# Mutating a nanobody against a Chromobacterium phage tail assembly chaperone-like domain-containing protein

Target: MPFYQDKSGAIHFLSDSDIDNGGEKYLPSNCTKITDAQAAAIQNPQPTSSQLAEKARLQRDNFLVATQWLVQRHRDQIEIGAATTLSADQFKELQTYRQALRDVPAQNGFPASITWPAVPACAQEVE

Starting nanobody, numbered sequentially along the chain: QVQLVETGGGLVQAGGSLRLSCVASGGTYVIISMGWFRQAPGKERDFVAGINSLSGRTYYQDSVKGRFTISRDNAKNTVYLQMNSLKPEDTAVYYCKARAVRRDSPDPRYDVWGRGTLVTVSS

This is the structural model for those sequences.
Amino acid sequence: MPFYQDKSGAIHFLSDSDIDNGGEKYLPSNCTKITDAQAAAIQNPQPTSSQLAEKARLQRDNFLVATQWLVQRHRDQIEIGAATTLSADQFKELQTYRQALRDVPAQNGFPASITWPAVPACAQEVE
Amino acid sequence: QVQLVETGGGLVQAGGSLRLSCVASGGTYVIISMGWFRQAPGKERDFVAGINSLSGRTYYQDSVKGRFTISRDNAKNTVYLQMNSLKPEDTAVYYCKARAVRRDSPDPRYDVWGRGTLVTVSS
Repeated sequence: MPFYQDKSGAIHFLSDSDIDNGGEKYLPSNCTKITDAQAAAIQNPQPTSSQLAEKARLQRDNFLVATQWLVQRHRDQIEIGAATTLSADQFKELQTYRQALRDVPAQNGFPASITWPAVPACAQEVE
Repeated sequence: QVQLVETGGGLVQAGGSLRLSCVASGGTYVIISMGWFRQAPGKERDFVAGINSLSGRTYYQDSVKGRFTISRDNAKNTVYLQMNSLKPEDTAVYYCKARAVRRDSPDPRYDVWGRGTLVTVSS
């Protein structure tokens, strides 16, 4: 079943019956016949590099937001001299994770290929 | 505030299966974890299963391990509970719970509960 693209980029579809009845003469001038694959690509475009980058930064920011309370709790506990819920090693691991998140846009494959840092165990608890 | 809506409860015979869904919506938030709790008549609300929204790590009460599976669709802010090999003791109201962080609040972390969905398992 053929698809056609006009000068403005709009896609037109003619069934086999439409073609048998001379439907092609009703297309806008200068239409180009395109394959089904070409029509699908035009109707469902791949995201741009800019769109991928925006999505990735949003996801990175969500991970930072979701873990900020752990940082604040640890700092508050230190300030009042309380026993900390996270060990020093766990807190270092958490901050290392959060720094790796900040560095995501600097990865060589960004934004098309992203290596997300592993979530530390201290951020994976569920009540 | 995030709002949670459970669906999928109902009446099923022992040995049967049900799939519960919980959709989170509303407000500006980041979900840290979601989970399922249940309350049988005259009992306290008990943990059933949970999932960390960052890593996808899952947790189960011992009595449901191997029978229940929790999963998520982060794009839809939805968590699922697949319940197989159901027993009469699984009869309860099942509640969805989410722990979330507000983006613009000095008190960022909070819990929210759904209204619950009834699961009845007959002998």

Nothing here was measured in a lab: every structure and outcome is a computer prediction.

## Trial 1: V101Y

The nanobody's V101, in CDR3, rests against target V65. What would you expect V101Y to do to binding?

It is predicted to weaken it. The variant has no reliable bound structure, so its contacts are unknown. Tyrosine may be too bulky here.

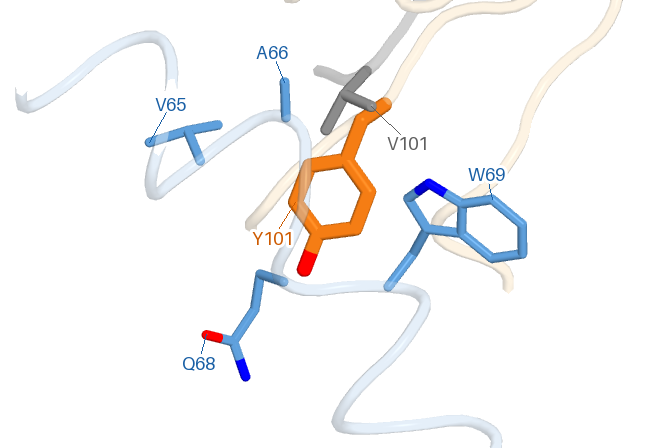
V101Y near target V65, A66, Q68 and W69, with the old side chain gray, the new one orange and target residues blue. Throughout, dashed lines are the polar contacts of just the one model drawn; the text goes by what most predictions agree on, which may be fewer bonds.

## Trial 2: N52I

In CDR2, N52 lies against target Q124 and hydrogen-bonds to the target backbone at A123 and Q124. How does predicted affinity change with N52I?

It falls, and the nanobody cannot be placed with confidence. Isoleucine's side chain makes no hydrogen bonds, so it probably leaves that backbone without a partner.

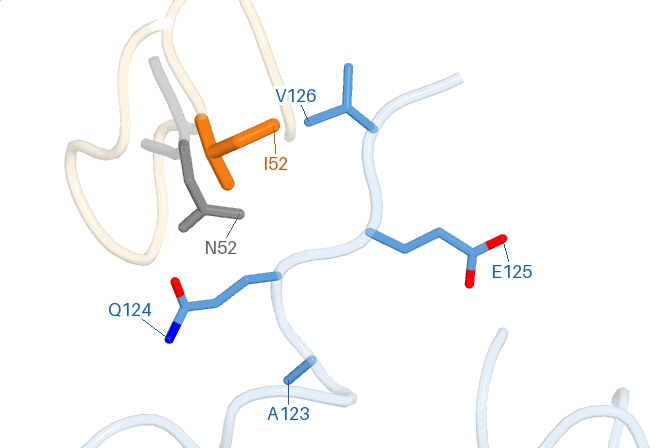
N52I beside target A123 through V126.

## Trial 3: V30M

V30, in CDR1, sits against N62, V65 and A66 on a target helix. How would you characterise binding after V30M?

Predicted binding is impaired, with no dependable model of the complex. Compact valine may fit this surface better than long, flexible methionine.

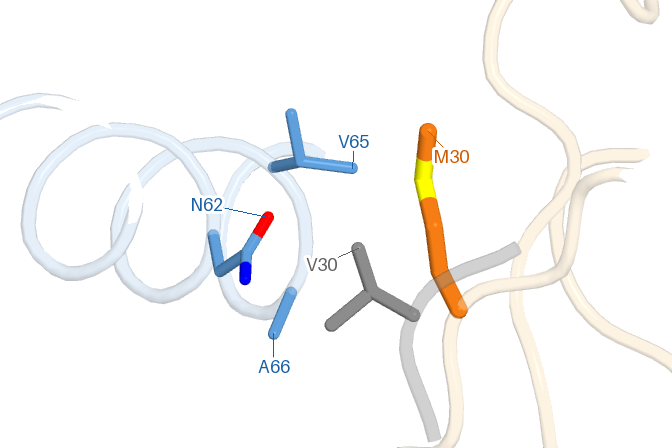
V30M, overlaid on the earlier design's pose, with target N62, V65 and A66.

## Trial 4: R103Q

R103, in CDR3, hydrogen-bonds to target N62. In which direction does R103Q push predicted binding?

Downward, and the variant's placement is uncertain. Glutamine can also form hydrogen bonds, but it is shorter and may not reach N62.

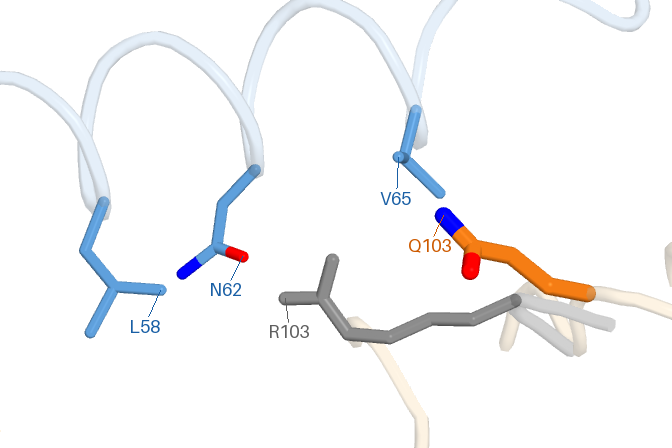
R103Q, overlaid on the earlier design's pose, with target L58, N62 and V65.

## Trial 5: K97F

K97, at the base of CDR3, only grazes the target's terminal residue, E127. Can we make K97F without losing binding?

No, binding is expected to drop, and no convincing complex emerges. So light a contact explains little, though lysine's positive charge may suit the acidic end of the target.

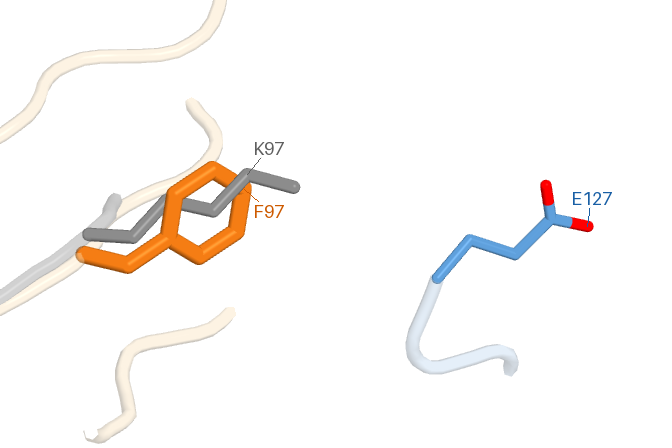
K97F near target E127.

## Trial 6: L54I

L54, in CDR2, nestles among target F63, A66 and V119. Does the L54I variant bind less well than the working design, which is still the starting sequence?

Yes, it is predicted to bind less well, and how it sits is unclear. Isoleucine is just as large but branches closer to the backbone, suggesting that this hydrophobic site is sensitive to shape.

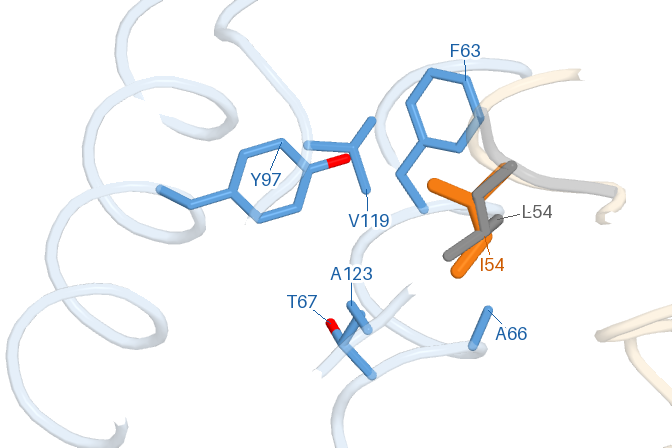
L54I among target F63, A66, T67, Y97, V119 and A123.

## Trial 7: N52H

The nanobody's N52 hydrogen-bonds to the target backbone at A123 and Q124. What do you expect from N52H?

It probably weakens binding, and the modelled complex is again unreliable. Histidine is polar, so the site seems to need asparagine's size and geometry as well as its polarity.

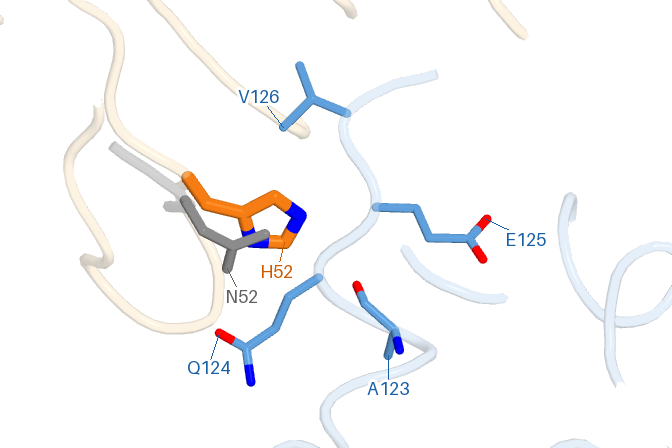
N52H beside target A123 through V126.

## Trial 8: Y59E

Y59, in CDR2, leans on target V126 and hydrogen-bonds to the backbone of target Q124. What happens to predicted affinity with Y59E?

It rises sharply, and this variant becomes the working design. E59 still touches V126, while the nanobody's R57 takes over the hydrogen bond to Q124. Removing the ring may give R57 room, though that exchange hardly explains so large a gain.

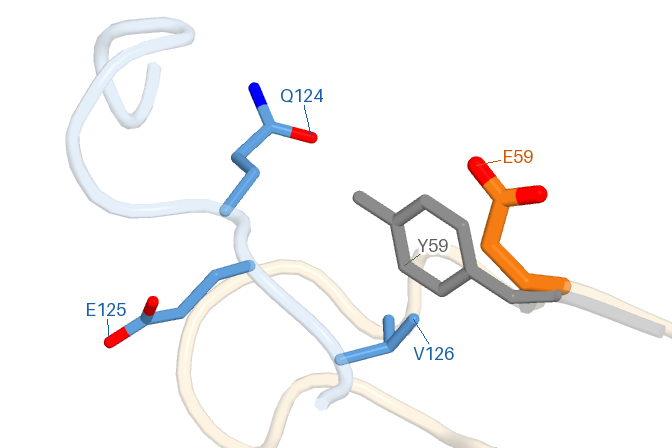
Y59E with target Q124, E125 and V126.

## Trial 9: G50D

G50, in CDR2, just brushes target V126. How would you describe binding after G50D?

It is predicted to be severely impaired, with no trustworthy bound structure. Aspartate probably crowds the space that glycine leaves open and puts a charge against a hydrophobic side chain.

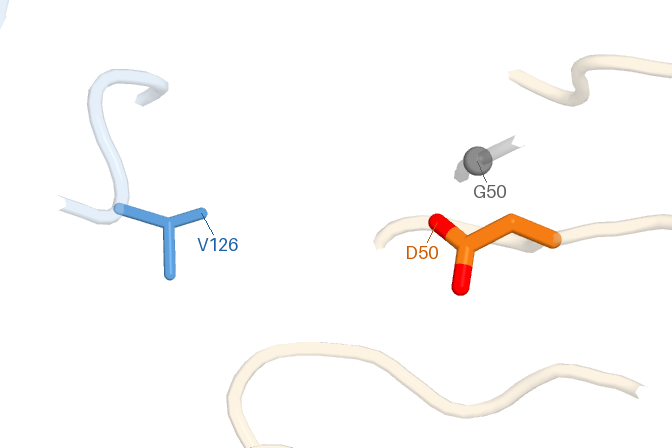
G50D near target V126.

## Trial 10: I32Y

I32, in CDR1, packs against target W69. Which way does I32Y move predicted binding?

Upward, so I32Y joins Y59E in the working design. Y32 keeps W69, adds packing with target A66, A123 and E125, and hydrogen-bonds to E125 and the backbone of A123. Elsewhere, the nanobody's F47 meets target V126 and its V101 meets target V65, while its R99 and R109 lose salt bridges to E125.

Tyrosine likely helps by spanning two parts of the target, with its ring on the helical surface and its hydroxyl reaching the C-terminal loop.

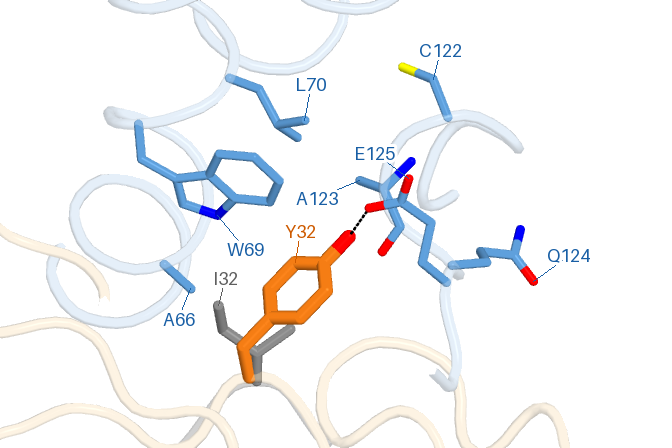
I32Y with target A66, W69, L70 and C122 through E125.

## Trial 11: Y32P

The nanobody's Y32 touches target A66, W69, A123 and E125, hydrogen-bonding to the last two. Is Y32P safe for binding?

No, predicted binding drops steeply. P32 touches only A66, and the nanobody's R57 replaces its F47 against target V126. Proline has neither tyrosine's reach nor its hydroxyl, and it may also distort CDR1.

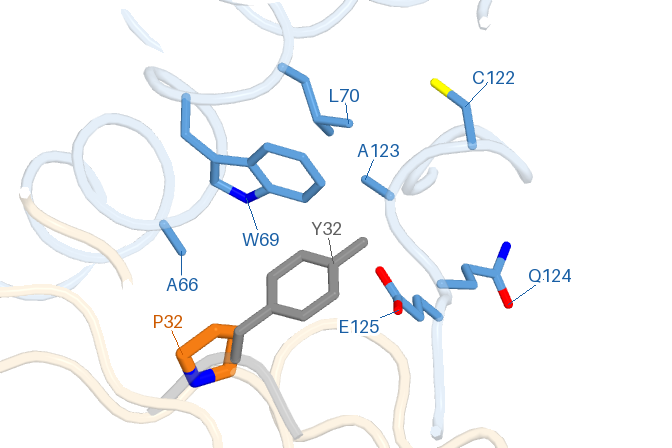
Y32P with target A66, W69, L70 and C122 through E125.

## Trial 12: P108E

P108, in CDR3, makes only glancing contact with target W69. Does the P108E variant bind less well than the working design?

No, it is predicted to bind better, and P108E is carried forward with Y59E and I32Y. E108 itself still only skims W69. However, the nanobody's V101 now packs against W69, and its P106 meets target Q68 and forms a backbone-to-backbone hydrogen bond with W69. Its Y32 and R103 lose their packing with target A66 and V65, respectively.

The gain seems indirect: removing a rigid proline may let CDR3 settle against the helix.

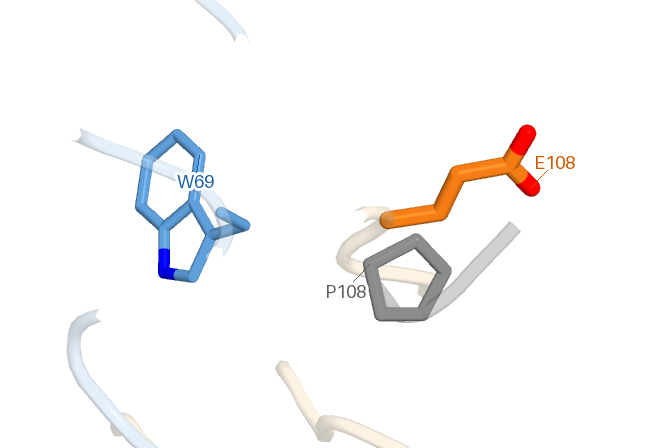
P108E near target W69.

## Trial 13: D107N

D107, in CDR3, hydrogen-bonds to target Q68 and lies against target Q72. What, if anything, would you expect D107N to do to binding?

Probably next to nothing, and the working design keeps D107. N107 preserves both contacts and adds a hydrogen bond to Q72. The negative charge appears unnecessary beside these neutral glutamines.

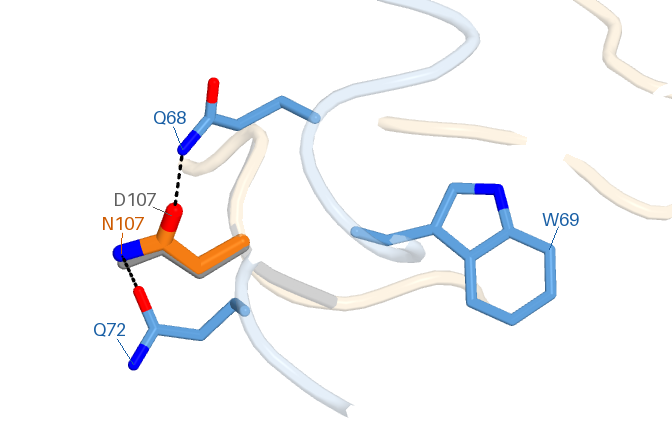
D107N with target Q68, W69 and Q72.

## Trial 14: R109K

R109, in CDR3, rests on target W69. How does predicted affinity respond to R109K?

It holds about steady, so R109 stays. K109 also rests on W69, suggesting that either long, positively charged side chain can cover the aromatic ring.

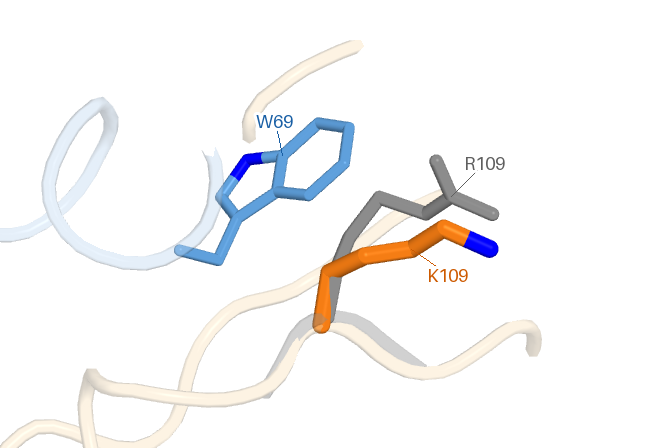
R109K beside target W69.

## Trial 15: Y32I

The working design's Y32 packs against target W69, L70, A123 and E125, hydrogen-bonding to the last two. How would you characterise binding after Y32I, which restores the starting residue?

Predicted binding is impaired, so Y32 stays. I32 reaches only W69. Tyrosine's link to the target's loop apparently still matters with E108 in place.

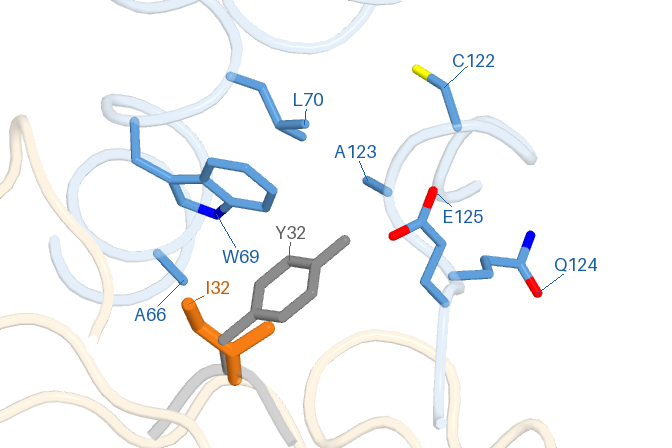
Y32I with target A66, W69, L70 and C122 through E125.

## Trial 16: N52M

The nanobody's N52 now hydrogen-bonds to the target backbone at A123 and E125 and lies against Q124. In which direction does N52M push predicted binding?

Far downward. M52 touches target Q124, E125 and V126 but makes neither hydrogen bond. The nanobody's Y32 loses its hold on A123, and its V30 leaves target A66. New contacts from its R57 to Q124 and its R99 to E125, including a salt bridge, do not compensate. As with isoleucine and histidine, the likely problem is losing asparagine's precise fit to the backbone.

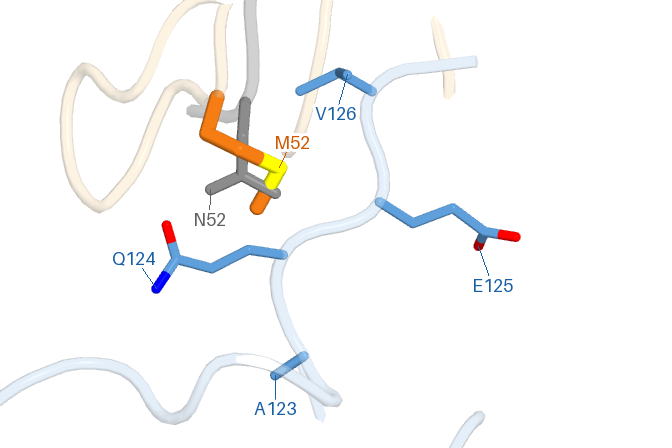
N52M beside target A123 through V126.

## Trial 17: L54F

The nanobody's L54 sits among target F63, A66 and V119. Can we make L54F and expect to keep the same binding strength?

No, a large drop is predicted. F54 keeps F63 and A66 but loses V119. The nanobody's V30 also parts from A66, and its Y32 from target A123. The larger ring may push the surfaces apart, and together with L54I this points to a site that fits leucine closely.

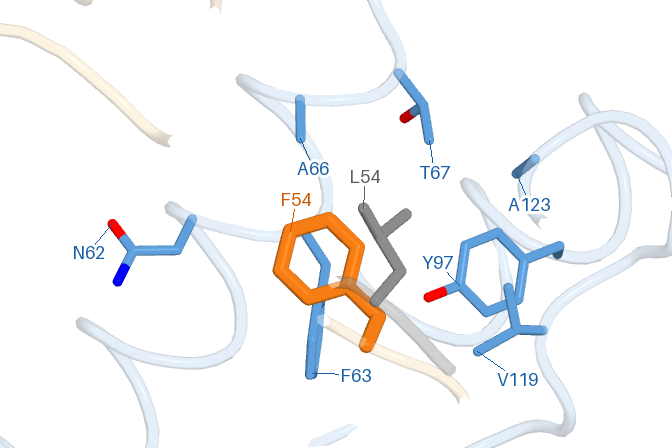
L54F among target N62, F63, A66, T67, Y97, V119 and A123.

## Trial 18: D107S

The nanobody's D107 hydrogen-bonds to target Q68 and touches Q72. Does the D107S variant bind less well than the working design?

No, it is predicted to bind about as well, and D107 stays. S107 keeps the Q72 contact but loses the bond to Q68. Since D107N also changes little, side-chain hydrogen bonds here seem to contribute little.

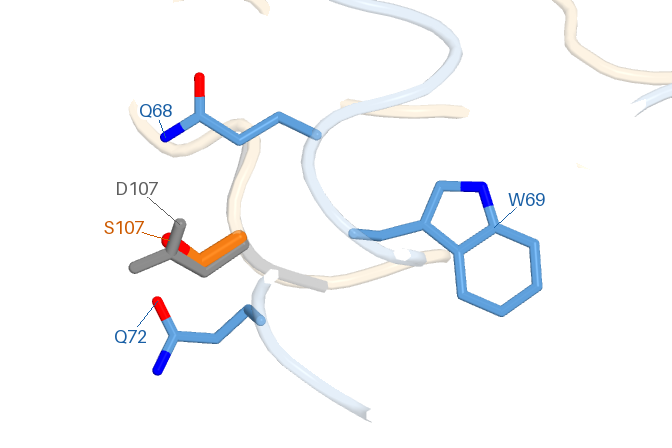
D107S with target Q68, W69 and Q72.

## The final design

The best design combines Y59E, I32Y and P108E. Its interface is modelled with confidence, and it is predicted to bind far better than the starting nanobody.

Final sequence: QVQLVETGGGLVQAGGSLRLSCVASGGTYVIYSMGWFRQAPGKERDFVAGINSLSGRTEYQDSVKGRFTISRDNAKNTVYLQMNSLKPEDTAVYYCKARAVRRDSPDERYDVWGRGTLVTVSS

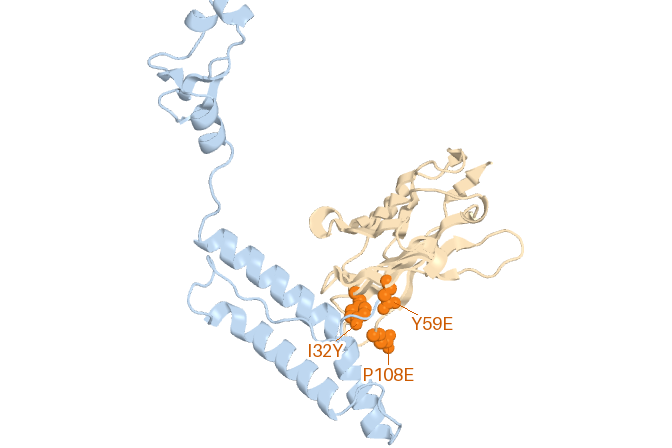
The final complex, with the target pale blue, the nanobody pale orange and the side chains changed from the start as orange spheres.

## What this target wants from a binder

The predictions favor a binder that holds both the target's helical surface, from N62 to Q72, and its C-terminal loop. Tyrosine at binder position 32 links the two, asparagine at 52 hydrogen-bonds to the loop's backbone, and leucine at 54 fits among target F63, A66 and V119.

Around that core, they favor compact valines at binder positions 30 and 101, glycine at 50, arginine at 103 near target N62, and lysine at 97, which finally forms a salt bridge with target E127. Glutamate is preferred to tyrosine at binder position 59 and to proline at 108, perhaps because it lets neighbors settle. Position 107 accepts aspartate, asparagine or serine, and 109 accepts arginine or lysine.

The predictions argue against extra bulk at binder positions 30, 50 and 101, a different side-chain shape at 54, and giving up the hydrogen bonds at 32 or 52 for hydrophobic packing alone.